Q: How can a nanobody grip a site that mixes oily side chains with charged ones, covering the first without leaving the second short of partners? The target is a bacterial metallo-endopeptidase of the ImmA/IrrE family.

Target sequence: MGFRLSNNRYEEIKEIVVELFIKYDVKCIPINGFELASKMGIKVIPYSSYTEKIQKLMMKRSKDGFFVEKTEGEFYIYYNDTMNYGRINNTILHEIGHIVLDHTEESELAEAEVNFFAKYALVPPVLVYKLNINSPNKISE

Starting nanobody: QVQLQESGGGLVQPGGSLRLSCAASGTSVGDLAMGWYRQAPGKERELVASISPSGSTRYAESVEGRFTISRDNVKNTLYLQMNSLKPEDTAMYYCRDILFGSWGQGTQVTVSS

Predicted complex (target, then binder):
């Protein structure tokens, strides 16, 4: 991905992540994308839930995952559950990023935004302060 | 990627009927969850009717008993039969592959005397 965002846009996305974590009371790092999606009311469904024929179509659409808004506010994330946990977790956060940033079309700009969203969500400095890092026991949780 | 093209919209009097068609390419409509959505001016897009791969259908309360969703797997086409049309049914109607999220371009339905 060679597309770069403006400095203002990077800061906006950081603020969006912080506001999201506050809204849904995210308490742990590294963040669990499944737990965040659940708190947001987003359905998360593995490709393996479907027939082999449909799984092939899903793999053709994306090797990692994608989201669909079925009705207003009703979001589904589908993911390739043959991947390792780290990749699955990043995929779910990536799709959450598309939903939160209100991406309606695929573009290099949208992918650059969500790639940054997902990276920042995994290790946000403000979440470390919120978890009260002066207490060593809280960091290990 | 599935490509979808709607047709069959137009101007119709209250109480009239229209049949919308959605020609699909790139995959079989029989393999997908498919639906018809509509968007009236100033309103959000809403689901009107859906059909699952197994053939199970669902309808918005506002159209149940008046609209019928169906498909023809040989022609690879989704249909919406709209009977007893009312002015409040006036909207842009869209065909959609609900599983993968692909949209058609839309066809206008206007119910006016």
């Amino acid at each position: 991905m060679g597309f770069r965002l403006s400095n203002n846009r990077y800061e906006e996305i950081k603020e969006i992540v912080v506001e999201l974590f506050i809204k849904y009371d995210v308490k742990c790092i590294p963040i669990n994308g499944f737990e965040l999606a659940s708190k947001m009311g987003i359905k998360v469904i593995p490709y393996s839930s479907y027939t082999e024929k449909i799984q092939k179509l899903m793999m053709k659409r994306s090797k990692d995952g994608f989201f669909v808004e079925k009705t207003e506010g009703e979001f589904y994330i589908y993911y390739n559950d043959t991947m390792n946990y780290g990749r699955i977790n990043n995929t779910i956060l990536h799709e959450i990023g598309h939903i939160v940033l209100d991406h309606t079309e695929e573009s290099e700009l949208a992918e650059a935004e969500v790639n940054f969203f997902a990276k920042y969500a995994l290790v946000p400095p403000v979440l470390v302060y919120k978890l009260n890092i002066n207490s060593p026991n809280k960091i290990s949780e | 990627q599935v490509q979808l093209q709607e047709s069959g919209g137009g101007l119709v009097q209250p109480g009239g009927s229209l049949r919308l068609s959605c020609a699909a390419s790139g995959t079989s409509v029989g393999d997908l969850a498919m639906g018809w959505y509509r968007q009236a001016p100033g309103k959000e897009r809403e689901l009107v009717a859906s059909i699952s791969p197994s053939g199970s259908t669902r309808y918005a309360e506002s159209v149940e008993g008046r609209f019928t969703i169906s498909r023809d797997n040989v022609k690879n086409t989704l249909y919406l039969q709209m009977n007893s049309l009312k002015p409040e049914d006036t909207a842009m109607y869209y065909c959609r592959d609900i599983l993968f999220g692909s949209w058609g371009q839309g066809t206008q339905v206007t119910v006016s005397s």

A: The site spans a helix, including target I54, L57 and M58, and a strand region, including E69, K70 and E74. Every structure and effect here comes from computation, and none has been checked by experiment. Numbering runs sequentially along each chain, with no antibody scheme, and mutations are always in the binder.

Q: The starting nanobody has no reliable placement on the target, so no contacts can be assigned. What does F100→I in CDR3 do?

A: Predicted binding is reduced. The placement stays uncertain, so contacts cannot say why, and the starting sequence remains the working design.

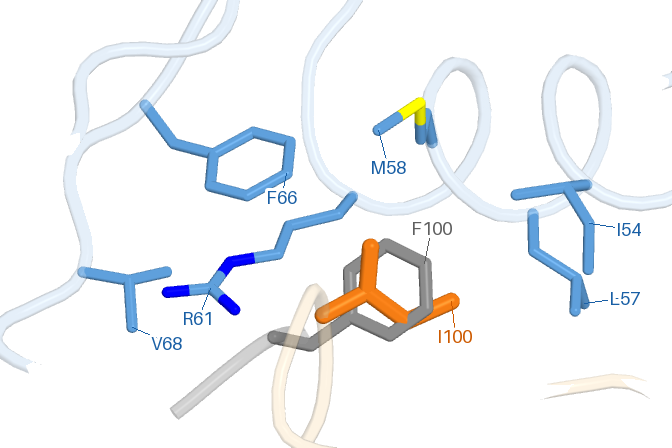
F100→I near target L57, M58, R61 and F66, with the old side chain gray, the new one orange and target residues blue. In every panel, a dashed line is a polar contact in that particular model; the text follows the consensus of the predictions, so the two can differ.

Q: What about I98→L, also in CDR3 and also without known contacts?

A: This mutant is predicted to bind better and becomes the working design. It now has a credible position, with L98 grazing target V68 and K70. Leucine branches farther from the backbone than isoleucine, which may suit the loop, though such light contact explains little.

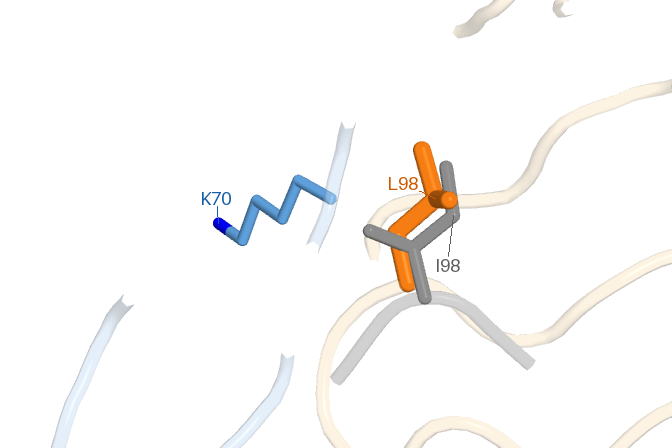
I98→L beside target K70.

Q: Binder F100 now rests against target L57, M58, R61 and F66, while G101 brushes V68. How does F100→Y/G101→N fare?

A: Predicted binding is greatly reduced, and the mutant has no dependable placement. A hydroxyl may be unwelcome in that largely oily patch, or the loop may need glycine's flexibility. The two cannot be separated, and neither is kept.

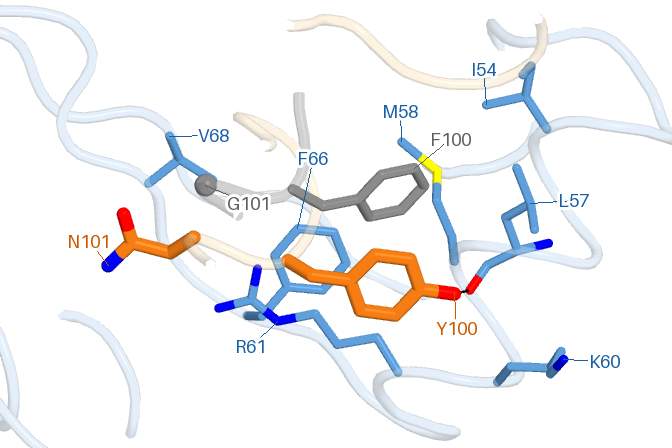
F100→Y/G101→N near target L57, M58, R61, F66 and V68.

Q: In CDR1, T27 lies against target L57, and in CDR3, R96 hydrogen-bonds to the backbone of target E69. What follows from T27→L/R96→N?

A: The effect is predicted to be strongly negative, so the pair is dropped. The binding position becomes unclear. Asparagine may be too short to reach the backbone as arginine does, but the leucine could also be responsible.

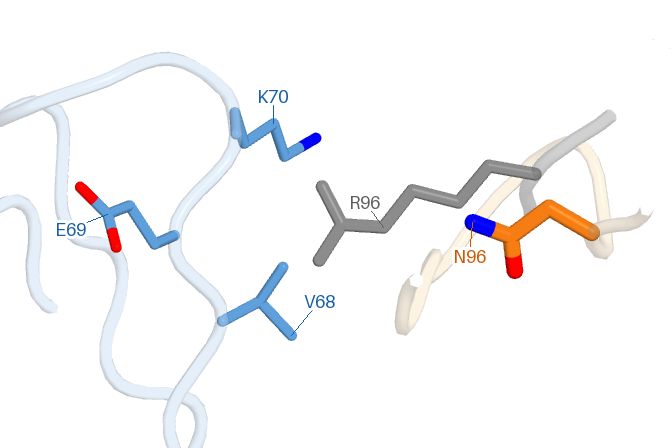
R96→N near target V68, E69 and K70.

Q: And T27→F/R96→Q, replacing the same contacts with target L57 and E69?

A: It is predicted to bind worse than the working design and is set aside. Again no placement is trustworthy. Glutamine is longer than asparagine but still lacks arginine's reach and charge, and the ring at 27 clouds the interpretation.

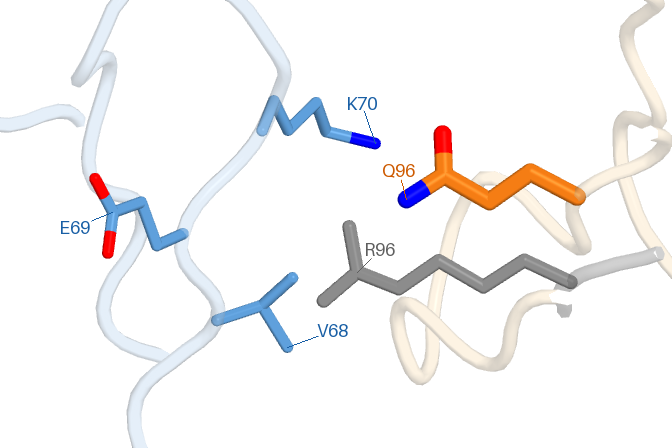
R96→Q near target V68, E69 and K70.

Q: Suppose F100→R alone replaces the ring that sits on target L57, M58, R61 and F66.

A: Predicted binding is sharply reduced, so F100 stays. The nanobody no longer settles convincingly anywhere. A positive charge probably fits badly among nonpolar side chains and next to the target's own R61.

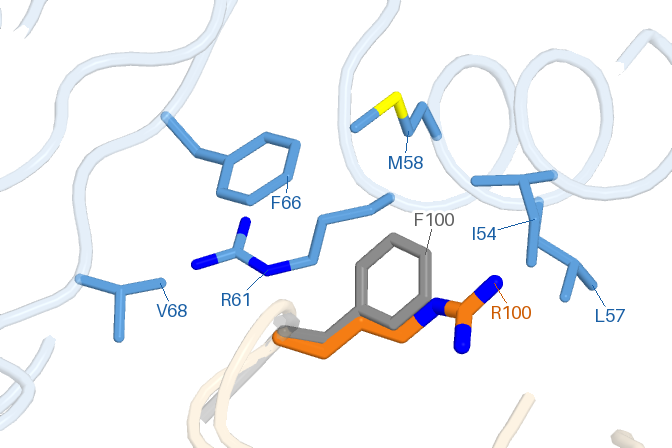
F100→R laid onto the earlier design's pose, near target L57, M58, R61 and F66.

Q: Neither A33 in CDR1 nor S52 in CDR2 makes steady contact with the target. What happens with A33→E/S52→K?

A: Predicted binding is greatly improved, and both mutations enter the working design. E33 forms a salt bridge with target K70, while K52 finds no lasting partner. Elsewhere, binder R58 pairs with target E74, and L98 settles against K70. Complementary charges plausibly anchor this side of the interface, although neither mutation is tested alone.

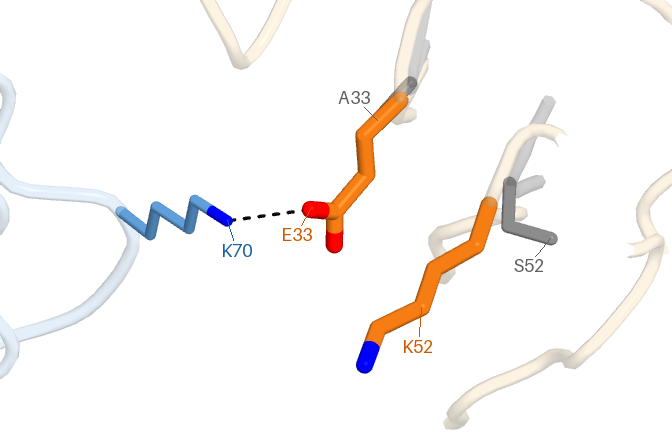
A33→E/S52→K with target K70.

Q: In CDR1, S28 only skims target K53, and E33 holds that salt bridge to K70. What about S28→F/E33→D?

A: This mutant is predicted to bind much worse and is discarded. Yet D33 keeps the bridge, and F28 lies against target K53 and L57. Binder L32 gains contact with target I54 and R96 bonds to the K70 backbone, while T27 leaves L57. The bulky ring or shorter acid may shift the fit, but the contacts do not account for so large a loss.

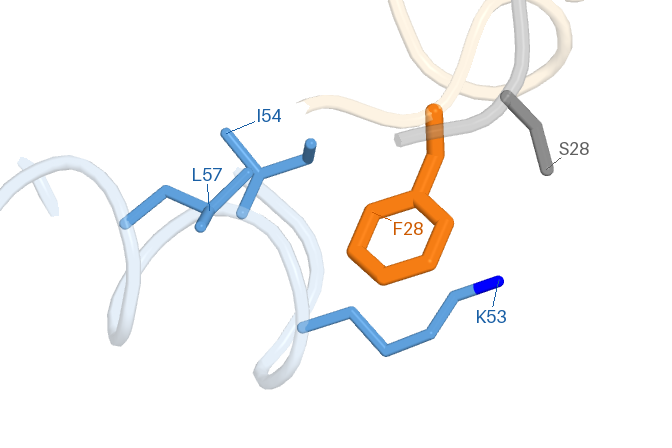
S28→F near target K53, I54 and L57.

Q: L99 in CDR3 nestles against target Y50, M58 and Y78. What does L99→W do?

A: The predicted effect is strongly negative, and L99 stays. W99 meets target Y50, I54 and M58 and makes a backbone hydrogen bond to R61, but leaves Y78. Binder D31 gains contact with target K53. However, F100 loses target M58 and F66, T27 loses L57, and binder K52 approaches the like-charged K70. Tryptophan seems large enough to displace its neighbors.

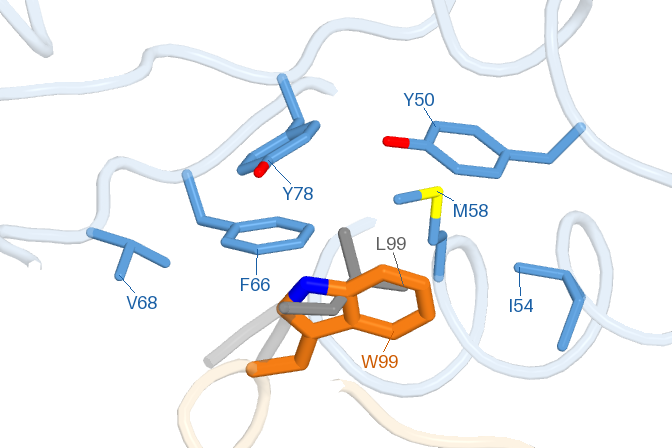
L99→W among target Y50, I54, M58 and Y78.

Q: L99 still touches target Y50, M58 and Y78, and F100 covers L57, M58, R61 and F66. How does L99→V/F100→I compare?

A: Predicted binding is improved, making this the working design. V99 retains Y50 and Y78, while I100 covers L57 and M58 and makes a backbone hydrogen bond to R61. Binder V2, L32 and Y37 gain contacts with target L57, I54 and K70, respectively. Binder T27 leaves L57 and D31 loses a salt bridge to target K53, but an awkward approach of binder E44 to target E72 also disappears.

Smaller side chains may let the surfaces seat together better. F100→I alone was unfavorable in the starting sequence, so its value appears to depend on context.

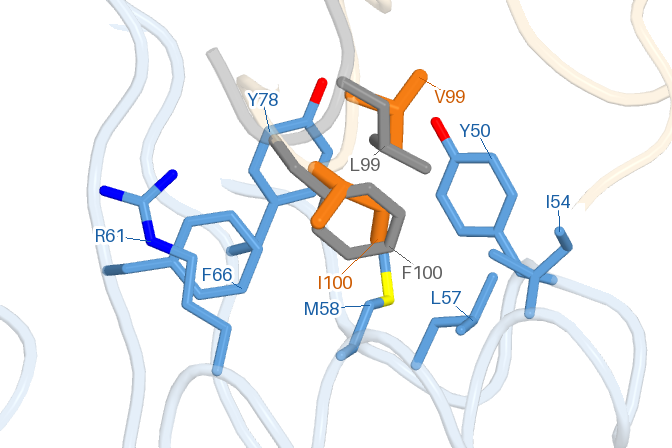
L99→V/F100→I among target Y50, L57, M58, R61 and Y78.

Q: R58 in CDR2 forms a salt bridge with target E74, and G101 lightly touches target R61 and V68. What comes of R58→H/G101→F?

A: Predicted binding is heavily reduced, and both are rejected. No clear binding position survives. Histidine, shorter and mostly neutral, would struggle to maintain the bridge, and phenylalanine may crowd the space glycine leaves. Either could be enough.

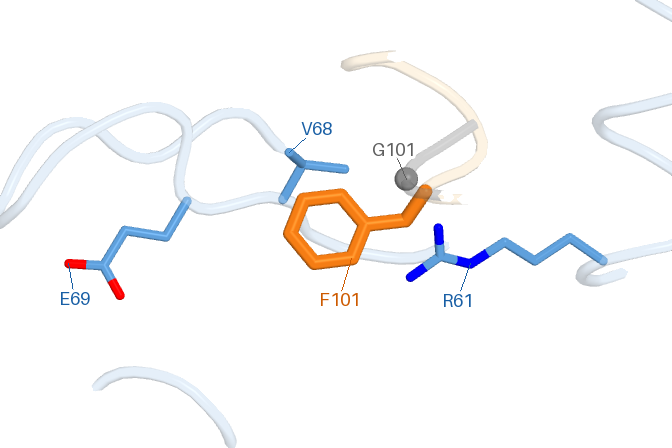
G101→F near target R61, V68 and E69.

Q: In CDR1, D31 grazes target I54 and L32 presses against it. What about D31→N/L32→F?

A: The pair is predicted to bind much worse and is not adopted. Both new residues contact I54, and F32 also reaches target L57, so the contacts offer no explanation. Broader contact need not mean a better fit.

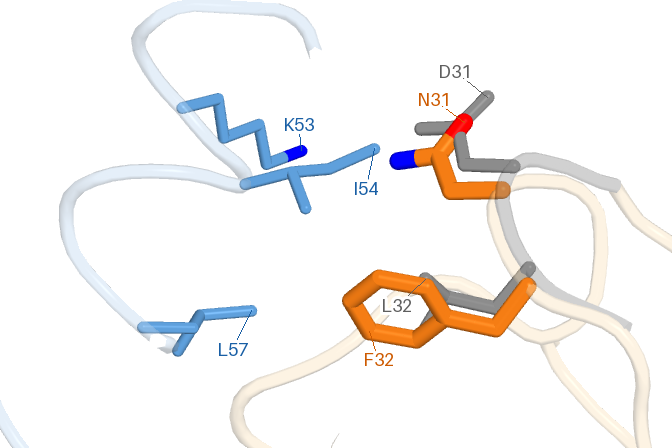
D31→N/L32→F near target K53, I54 and L57.

Q: R96 still hydrogen-bonds to the backbone of target E69. What is the effect of R96→K?

A: The predicted effect is negative, so arginine remains. Lysine preserves both the charge and the hydrogen bond. Arginine's flat tip, with its several donors, may offer better geometry, but the contacts do not show the difference.

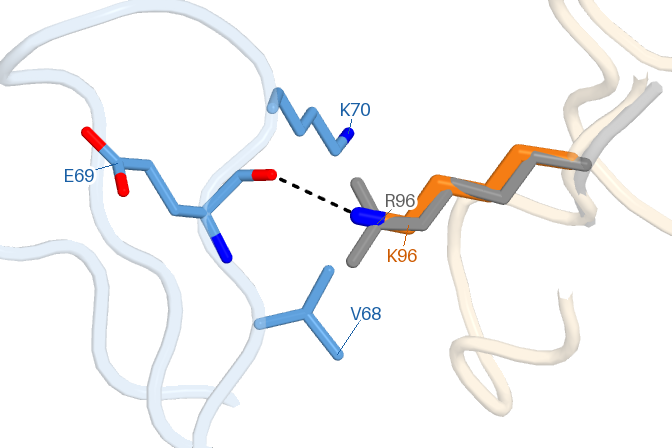
R96→K beside target V68, E69 and K70.

Q: And R96→P, at that same link to target E69?

A: Predicted binding is greatly reduced, and R96 again stays. Proline makes no steady target contact, although binder Y37 picks up a hydrogen bond to the E69 backbone. Proline has no donor and may also distort the base of CDR3.

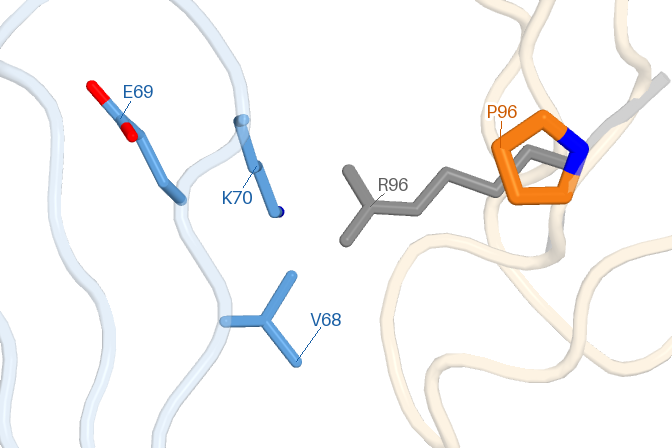
R96→P near target V68, E69 and K70.

Q: G26 in CDR1 just brushes target L57. What does G26→F change?

A: Predicted binding is essentially unchanged, and the working design keeps glycine. F26 only skims target K53 and L57, suggesting an edge position where a ring finds little to cover.

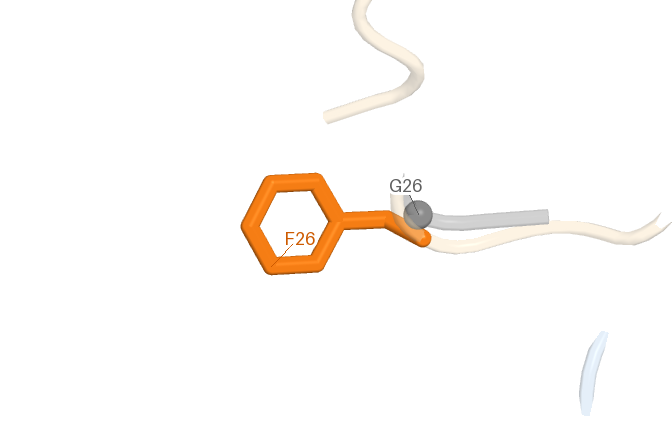
G26→F, with no target residue close enough to be drawn.

Q: D31 lightly touches target I54, while I100 sits on L57 and M58 and has a backbone hydrogen bond to R61. How does D31→I/I100→V fare?

A: It is predicted to bind far worse and goes no further. Its placement is uncertain. Valine may underfill the oily patch, or removing the charge at 31 may unsettle CDR1, and the blame cannot be divided.

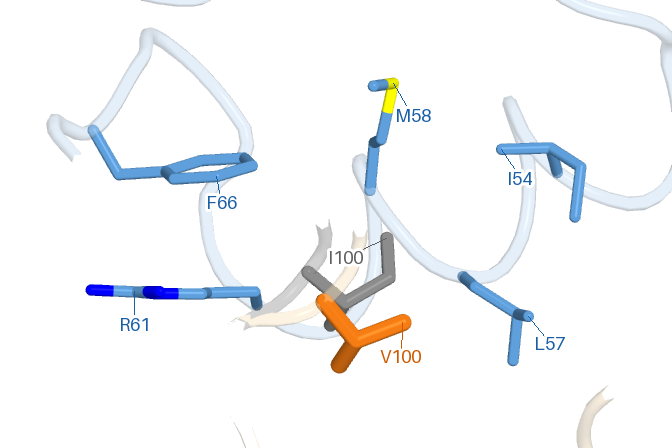
I100→V laid onto the earlier design's pose, near target L57, M58, R61 and F66.

Q: L98 lies against target K70. What happens with L98→A?

A: Predicted binding is reduced, so leucine is retained. A98 makes only glancing contact with target V68, K70 and Y78. A methyl group is probably too small to cover the hydrocarbon stem of the lysine.

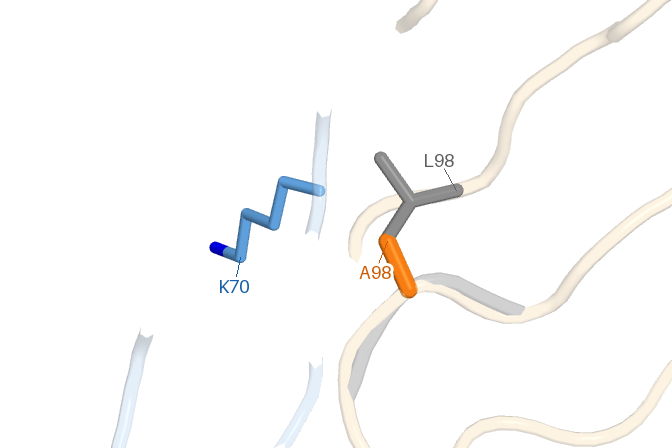
L98→A beside target K70.

Q: Which design is best overall?

A: The one carrying A33→E/S52→K/I98→L/L99→V/F100→I. It is predicted to bind far better than the start, with a confidently modelled interface.

Final nanobody: QVQLQESGGGLVQPGGSLRLSCAASGTSVGDLEMGWYRQAPGKERELVASIKPSGSTRYAESVEGRFTISRDNVKNTLYLQMNSLKPEDTAMYYCRDLVIGSWGQGTQVTVSS

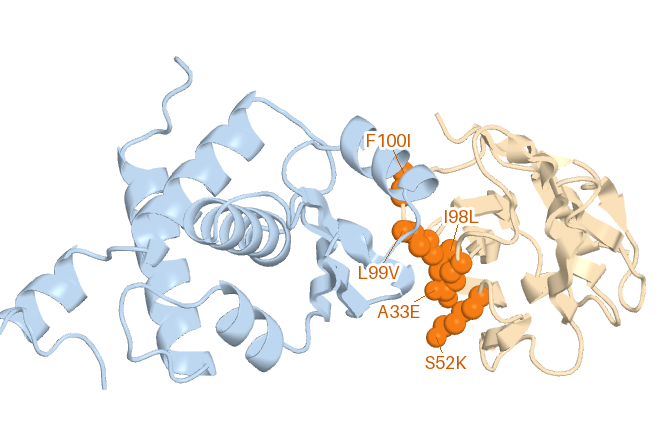
The final complex, with the target pale blue, the binder pale orange and side chains that differ from the start as orange spheres.

Q: What does this target want from a binder?

A: The predictions favor moderately sized nonpolar side chains over the helix and nearby tyrosines. Binder V99 meets target Y50 and Y78, and I100 covers L57 and M58 with a backbone hydrogen bond to R61. Binder L32 and framework V2 add contacts with target I54 and L57.

Along the strands, they favor matched charges and hydrogen bonds. Target K70 takes a salt bridge from binder E33, packing from L98 and Y37, and a backbone hydrogen bond from Y37. Binder R58 pairs with target E74, framework L47 rests on T71, and R96 bonds to the E69 backbone, where even lysine is predicted to serve less well.

They disfavor tryptophan at binder position 99, arginine at 100, alanine at 98 and replacing R96. Substitutions at 31 and 101 also look risky, though they appear only in paired mutations. Added aromatic bulk in CDR1 brings no predicted gain, even where it touches more of the target.